# Design review: a minibinder for the Frog virus 3 RNase III domain

A lone tryptophan marks the binding site on the RNase III domain of putative ribonuclease 3 from Frog virus 3, amid a largely helical surface of nonpolar and basic side chains. All structures here were modeled, and every effect on binding is a prediction rather than a measurement.

Target sequence: AKSVKDKYIPVIVGRRDLWNKVFTPKSVNPDDNYEALEIVGDGVASYFFPSYFLKRFPQLNSPKGVKTVARLKIYYGSKKSFSSIADSLGFWKFIRSGPVPVNPSTRESLLEDTFEAFLGAVCMAVD

Starting binder: GDDKRLDALFEQLERTGFFEAAAELMEDLEEAAKTGDVKAMNKALKDFLKKFGDDDDFDFDDFDD

Computed backbone of the complex, before any changes:
């Protein structure tokens, strides 16, 4: 049977205008970068994901369930979580670099921001 | 934009299995939702995060007990 992959991936990858922004930090191009997509991605993580879980799993509307949703929201909102996923996907080599050397803290922040922008781009491409 | 750079990105995402894993996660979540099976929800999320996330920061096991 056809998967969600077959329905949505062509639409997502076709929005190349969004994907070029996802990997462009503000320091590289102040006028055309990932910041707006990052805002959208933050909204996906803070609203859409909890809304999805509460709508699709009504039993989470309970004290134990609310605790679970709250812990999930805290987890994926963490800098370490998003940066680790982005690193696992190999995003680092695609993030455009500026002239300034990057220390480990800056690397983590760029990976986190890029993943949030990635989420934002996916959301906009399919909406 | 740089179409060759984006082509390389999407080829890498395919090699990591990210699109396959994300699609599988969504299918598993939808199946779990049909019966309200929160344990299945938790397992699907945990399995996905083990592949791509940080395994130290989150534990959904409260519903596995």
């Amino acid at each position: 049977a056809k998967s969600v992959k077959d329905k949505y991936i062509p639409v997502i990858v076709g929005r190349r205008d969004l994907w070029n922004k996802v990997f462009t930090p503000k320091s590289v191009n102040p006028d055309d970068n990932y910041e707006a997509l990052e805002i959208v991605g933050d909204g996906v993580a803070s609203y859409f994901f909890p809304s999805y879980f509460l709508k699709r799993f009504p039993q989470l509307n309970s004290p134990k369930g609310v605790k679970t949703v709250a812990r999930l929201k805290i987890y994926y909102g963490s800098k370490k979580s998003f940066s680790s996923i982005a690193d696992s996907l190999g995003f680092w080599k695609f993030i455009r670099s500026g002239p300034v050397p990057v220390n480990p803290s800056t690397r983590e922040s760029l990976l986190e921001d890029t993943f949030e922008a990635f989420l934002g781009a996916v959301c906009m491409a399919v909406d | 934009g740089d179409d060759k750079r984006l082509d390389a990105l999407f080829e890498q995402l395919e090699r990591t299995g990210f699109f396959e894993a994300a699609a599988e996660l969504m299918e598993d979540l939808e199946e779990a939702a049909k019966t309200g099976d929160v344990k299945a929800m938790n397992k699907a999320l945990k399995d996905f995060l083990k592949k791509f996330g940080d395994d130290d920061d989150f534990d959904f096991d409260d519903f596995d007990d």

The 65-residue binder began with three helices and an acidic tail, each touching the target. Every round edited the best design so far.

## Round 1: F10L, E14I, E30K, F58M

Together, F10L, E14I, E30K and F58M were predicted to weaken binding greatly. The variant could not be placed reliably, leaving its contacts unknown. Originally, binder F10 had rested on target V13 and W19, and binder F58 on target R71, L72 and Y75. Binder E14 and E30 had formed salt bridges with target K5 and R56, which neither replacement could make.

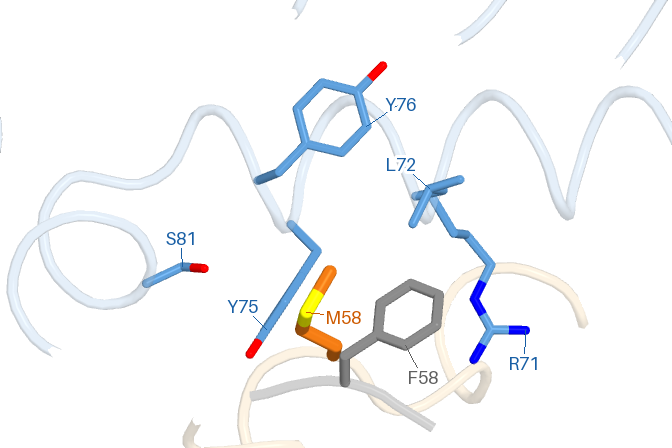
F58M laid onto the earlier pose, with the old side chain gray, the new one orange, and target R71, L72, Y75 and Y76 blue. Each close-up shows one of several predicted models, with close polar atoms joined by dashes; a bond that most other predictions lack is treated as absent in the text.

## Round 2: L9V, F10Y

With L9V and F10Y in helix 1, the design was expected to be a weaker binder. No dependable pose emerged. Binder L9 had nestled against target F23, F91 and F94. Valine may have reached them poorly, or the hydroxyl added at binder position 10 may have disturbed nonpolar packing.

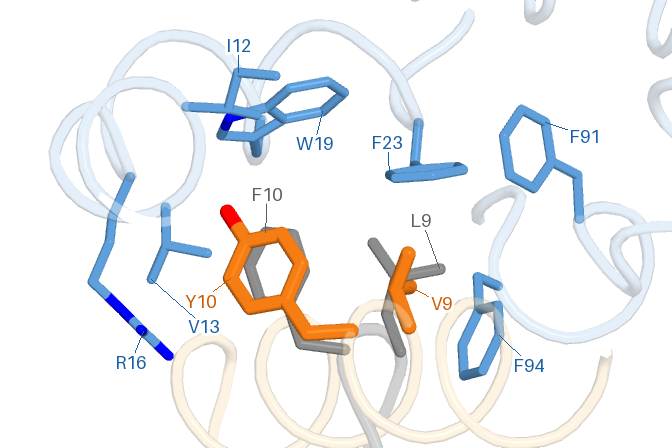
L9V and F10Y with target V13, W19, F23, F91 and F94.

## Round 3: F10L

F10L alone was predicted to weaken binding sharply. Its placement was uncertain, but the result suggested that the starting design relied on this ring against target V13 and W19. This edit could have sufficed for the loss in round 1.

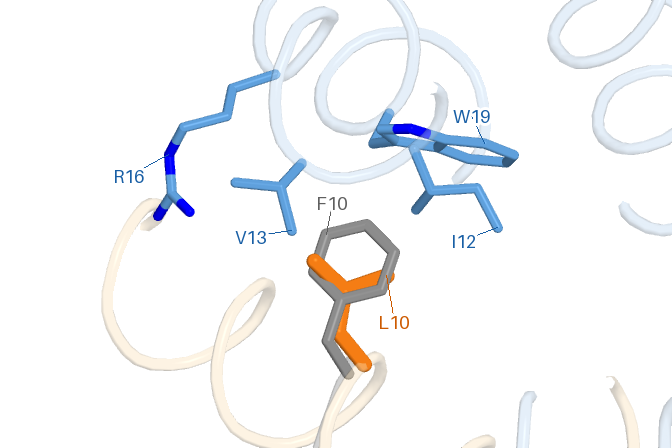
F10L with target I12, V13, R16 and W19.

## Round 4: R5K, F19V, E20R, L29M

The variant carrying R5K, F19V, E20R and L29M was expected to be a much weaker binder. Binder R5 had hydrogen-bonded to the backbone of target K93 and F94, an arrangement lysine might not reproduce. Binder F19 had met target I9, binder L29 had met target Y52 and F53, and binder E20 had only grazed the surface. Without a credible pose, the cause stayed unresolved.

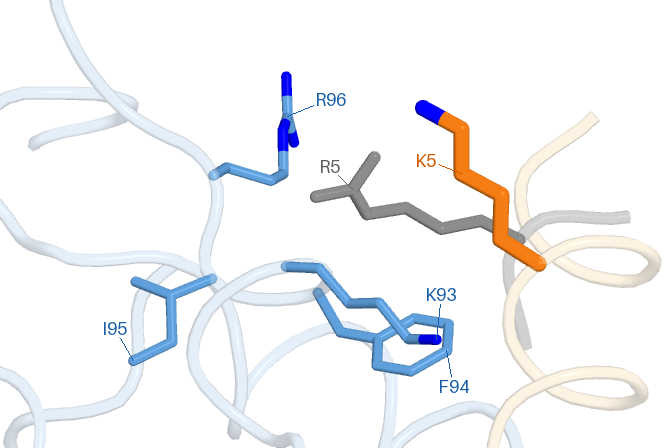
R5K with target K93, F94, I95 and R96.

## Round 5: E30A, A33S

E30A and A33S, both in helix 2, were predicted to weaken binding substantially. No reliable complex resulted. Alanine could not keep binder E30's hydrogen bond to target Y52 or its salt bridge with target R56, while serine added polarity where binder A33 had fitted against target R56 and F57. Either edit could have mattered.

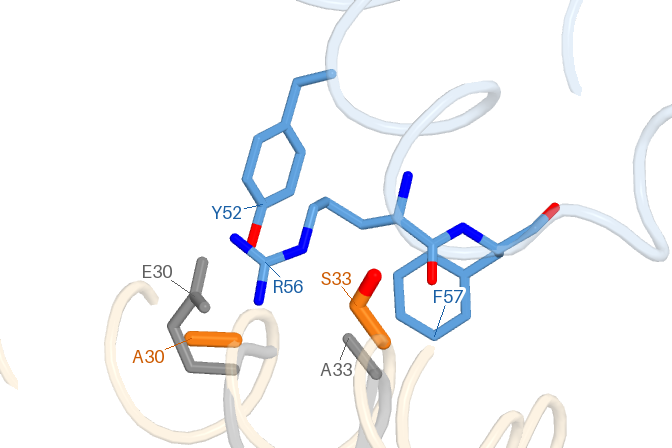
A33S and E30A laid onto the earlier pose, with target Y52, R56 and F57.

## Round 6: A8E, L9A, F58M, D62E

Combining A8E, L9A, F58M and D62E was predicted to weaken binding. The pose was again uncertain. Binder A8 and L9 had both touched target F94, so added charge and lost bulk there were plausible costs. In the tail, the edits removed binder F58's ring and lengthened the acid that had paired with target R71.

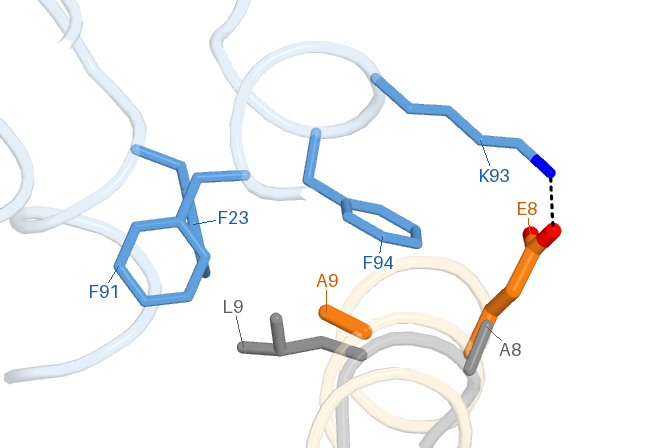
L9A and A8E with target F23, F91, K93 and F94.

## Round 7: L6I, N42L

With L6I and N42L, the design was expected to be a stronger binder, and it became the best design so far. In helix 3, binder N42 had lacked a steady contact, whereas leucine reached target L72. Binder I6 still touched target R16 and W19 but not N20, and binder D2 gained a salt bridge with target R96. The new leucine pairing plausibly helped, although neither edit was tested alone.

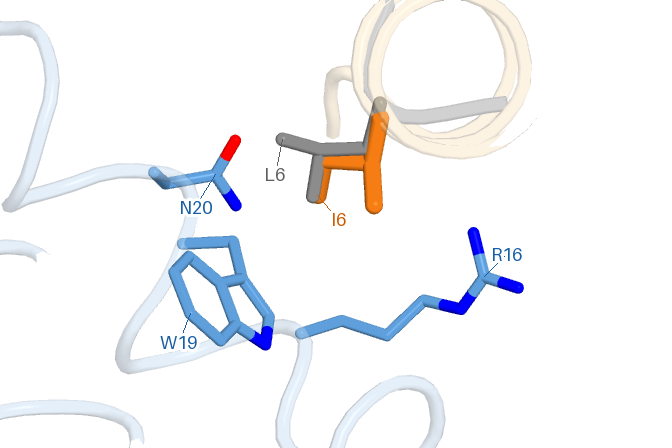
L6I with target R16, W19 and N20.

## Round 8: A8K, E30Q, M41L, D65N

A8K, E30Q, M41L and D65N were predicted to weaken binding severely. The variant had no trustworthy pose. As in round 5, the charge facing target R56 was removed. Branched leucine may also have fitted target F53, F57 and L60 less well than the binder's flexible M41. Binder A8 had touched target F94, while binder D65 had no steady partner.

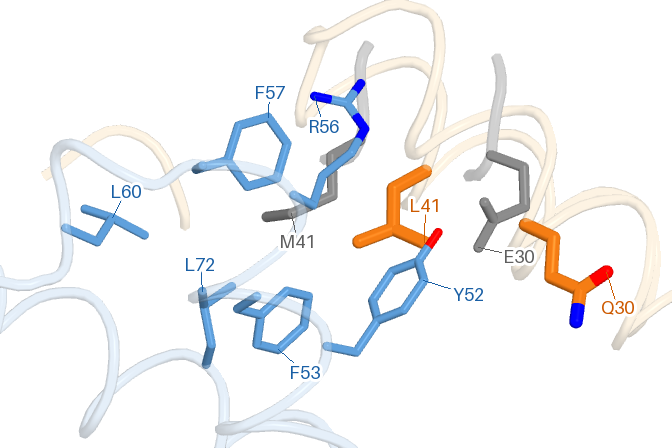
M41L and E30Q with target Y52, F53, R56, F57 and L60.

## Round 9: D2T, L42D, L49Y, D57W

After D2T, L42D, L49Y and D57W, a far weaker binder was expected. It could not be positioned with confidence. The edits removed the acid paired with target R96, put a charge where leucine had met target L72, and enlarged two side chains beside target Y75. Their effects could not be separated.

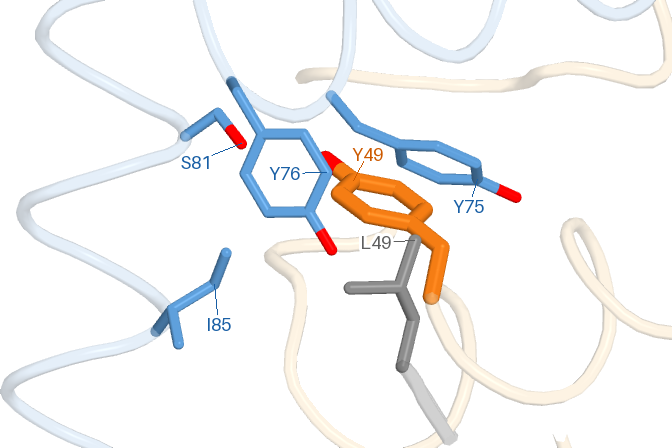
L49Y with target Y75, Y76, S81 and I85.

## Round 10: A23F

A23F in helix 2 was predicted to strengthen binding and was carried forward. The alanine had merely brushed target A1, but phenylalanine lay against target V4, K5 and I9. Covering this patch apparently outweighed contacts lost elsewhere, including those between binder L45 and target Y76.

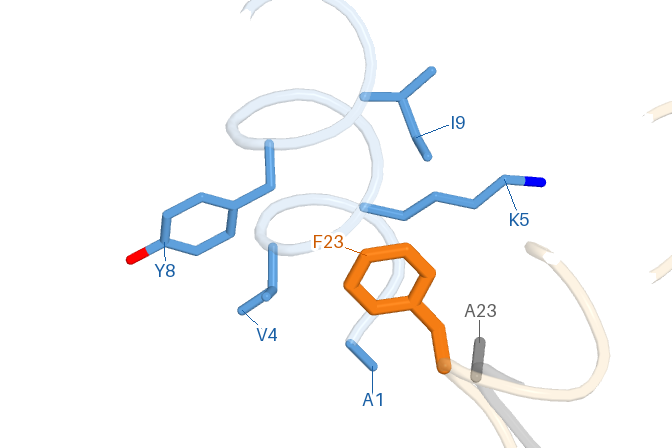
A23F with target A1, V4, K5, Y8 and I9.

## Round 11: F10L

Applied to the updated design, F10L was predicted to weaken binding and was set aside. The ring had spanned target I12, V13 and W19, whereas leucine retained only V13. Binder L13 also lost contact with target L89 and F118. Reduced nonpolar coverage offered an explanation consistent with round 3.

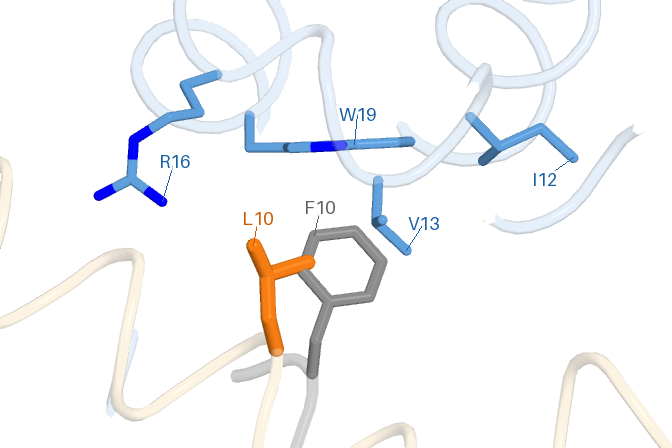
F10L beside target I12, V13, R16 and W19.

## Round 12: F10L, E14K, L49F, G53L

F10L, E14K, L49F and G53L gave a design expected to be a stronger binder, and all four were kept. Binder position 49 exchanged target Y75 for Y76 and I85. In the following loop, binder L53 settled against target Y76, S81 and I85, where glycine had made little contact.

Binder L10 again reached only target V13, and binder position 14 had no steady contact before or after. Since F10L alone had been unfavorable, the new packing at binder positions 49 and 53 probably offset it, though neither edit was isolated.

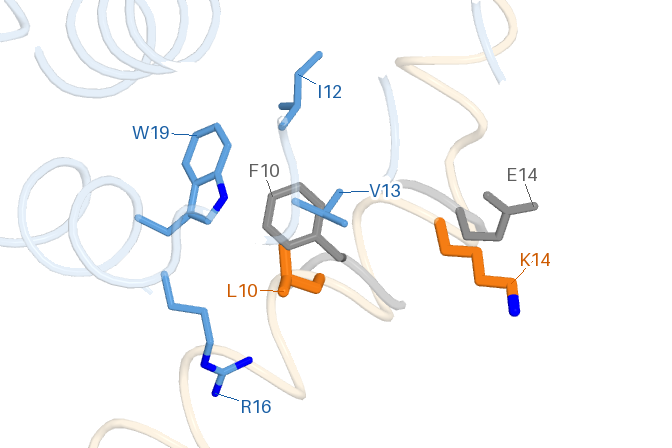
F10L and E14K with target I12, V13, R16 and W19.

## Round 13: L13Y, F19P, F52M, F58Y

L13Y, F19P, F52M and F58Y were predicted to weaken binding drastically. No convincing pose was found. Proline may have distorted helix 2 while removing a ring that had touched target I9, I12, F118 and V122. The other edits also altered packed side chains, including binder L13 against target F91 and F118, and binder F52 against target I85 and L89.

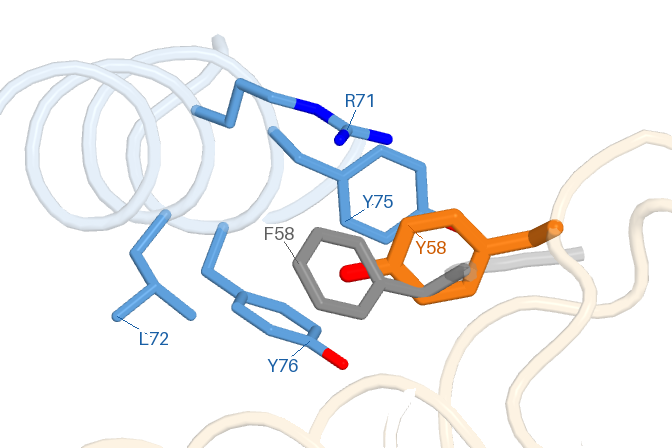
F58Y laid onto the earlier pose, with target R71, L72, Y75 and Y76.

## Round 14: K46R

K46R in helix 3 was predicted to leave binding about unchanged and was not kept. Lysine had only skimmed target Y76, and arginine found no steady partner, suggesting a peripheral position. Contacts lost elsewhere with target Q59 and K64 had no evident cost.

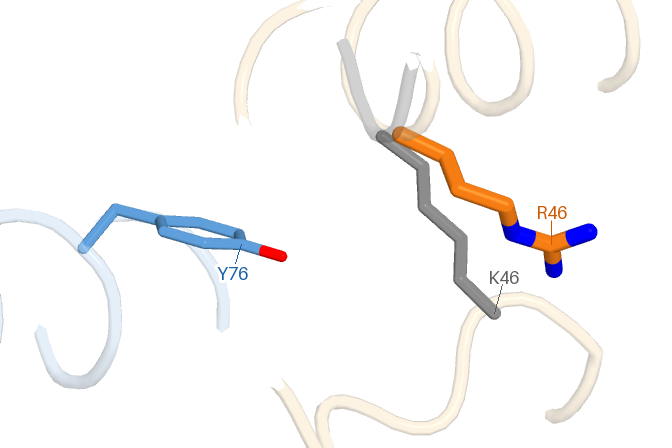
K46R with target Y76.

## Round 15: D2A, F23L

The design with D2A and F23L was expected to be a weaker binder. Binder position 2 lost its salt bridge with target R96, and binder position 23 went from covering target V4, K5, Y8 and I9 to K5 alone. That agreed with round 10 on the ring's value, but the lost charge could also have contributed.

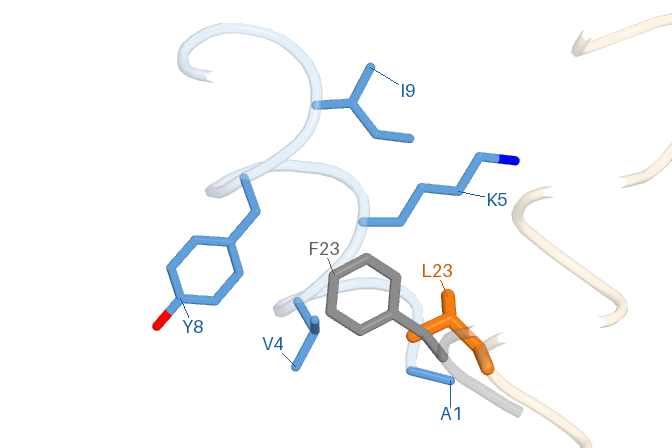
F23L with target A1, V4, K5, Y8 and I9.

## Round 16: F19A, E20Q, G36V, F58L

F19A, E20Q, G36V and F58L were predicted to weaken binding greatly. With no reliable pose, the new contacts were unknown. Two well-packed binder rings were removed, and valine may have strained the loop where binder G36's backbone had hydrogen-bonded to target Q59. Binder E20 had hardly touched the target.

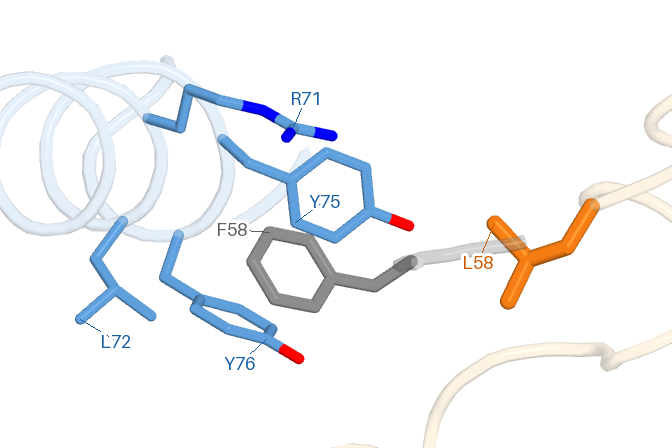
F58L laid onto the earlier pose, with target R71, L72, Y75 and Y76.

## The resulting design

The best design overall came from round 12 and carried L6I, F10L, E14K, A23F, N42L, L49F and G53L. It had a confidently modeled interface and was expected to be a much stronger binder than the start.

Final binder: GDDKRIDALLEQLKRTGFFEAAFELMEDLEEAAKTGDVKAMLKALKDFFKKFLDDDDFDFDDFDD

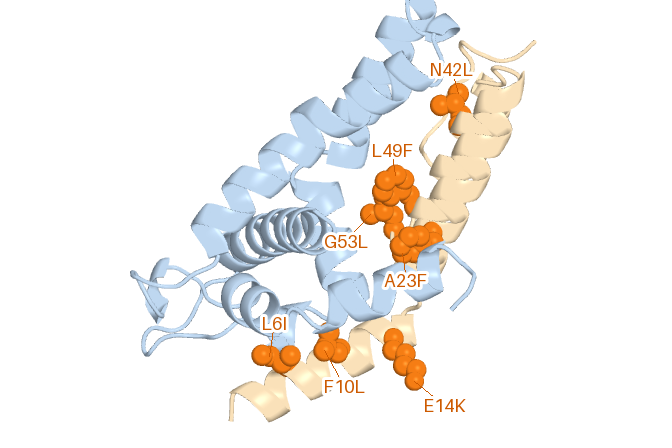
The final complex, with the target pale blue, the binder pale orange, and side chains that differ from the start as orange spheres.

## What this target wants

The predictions favored broad nonpolar coverage. The clearest evidence supported phenylalanine at binder position 23, against target V4, K5 and I9, and at binder position 10, against target V13 and W19. Restoring F10 in the final binder went untested. Binder L42, F49 and L53, facing target L72, Y76 and I85, were favored only within groups of edits.

Nonpolar binder L9, F19, M41, F52 and F58 also carried the modeled interface, while acids at binder positions 2, 7, 30 and 62 paired with target R96, R16, R56 and R71, respectively. Mostly on the evidence of combined edits, the predictions argued against shrinking packed side chains, neutralizing binder D2 or E30, putting charge on nonpolar contacts, or introducing proline into helix 2.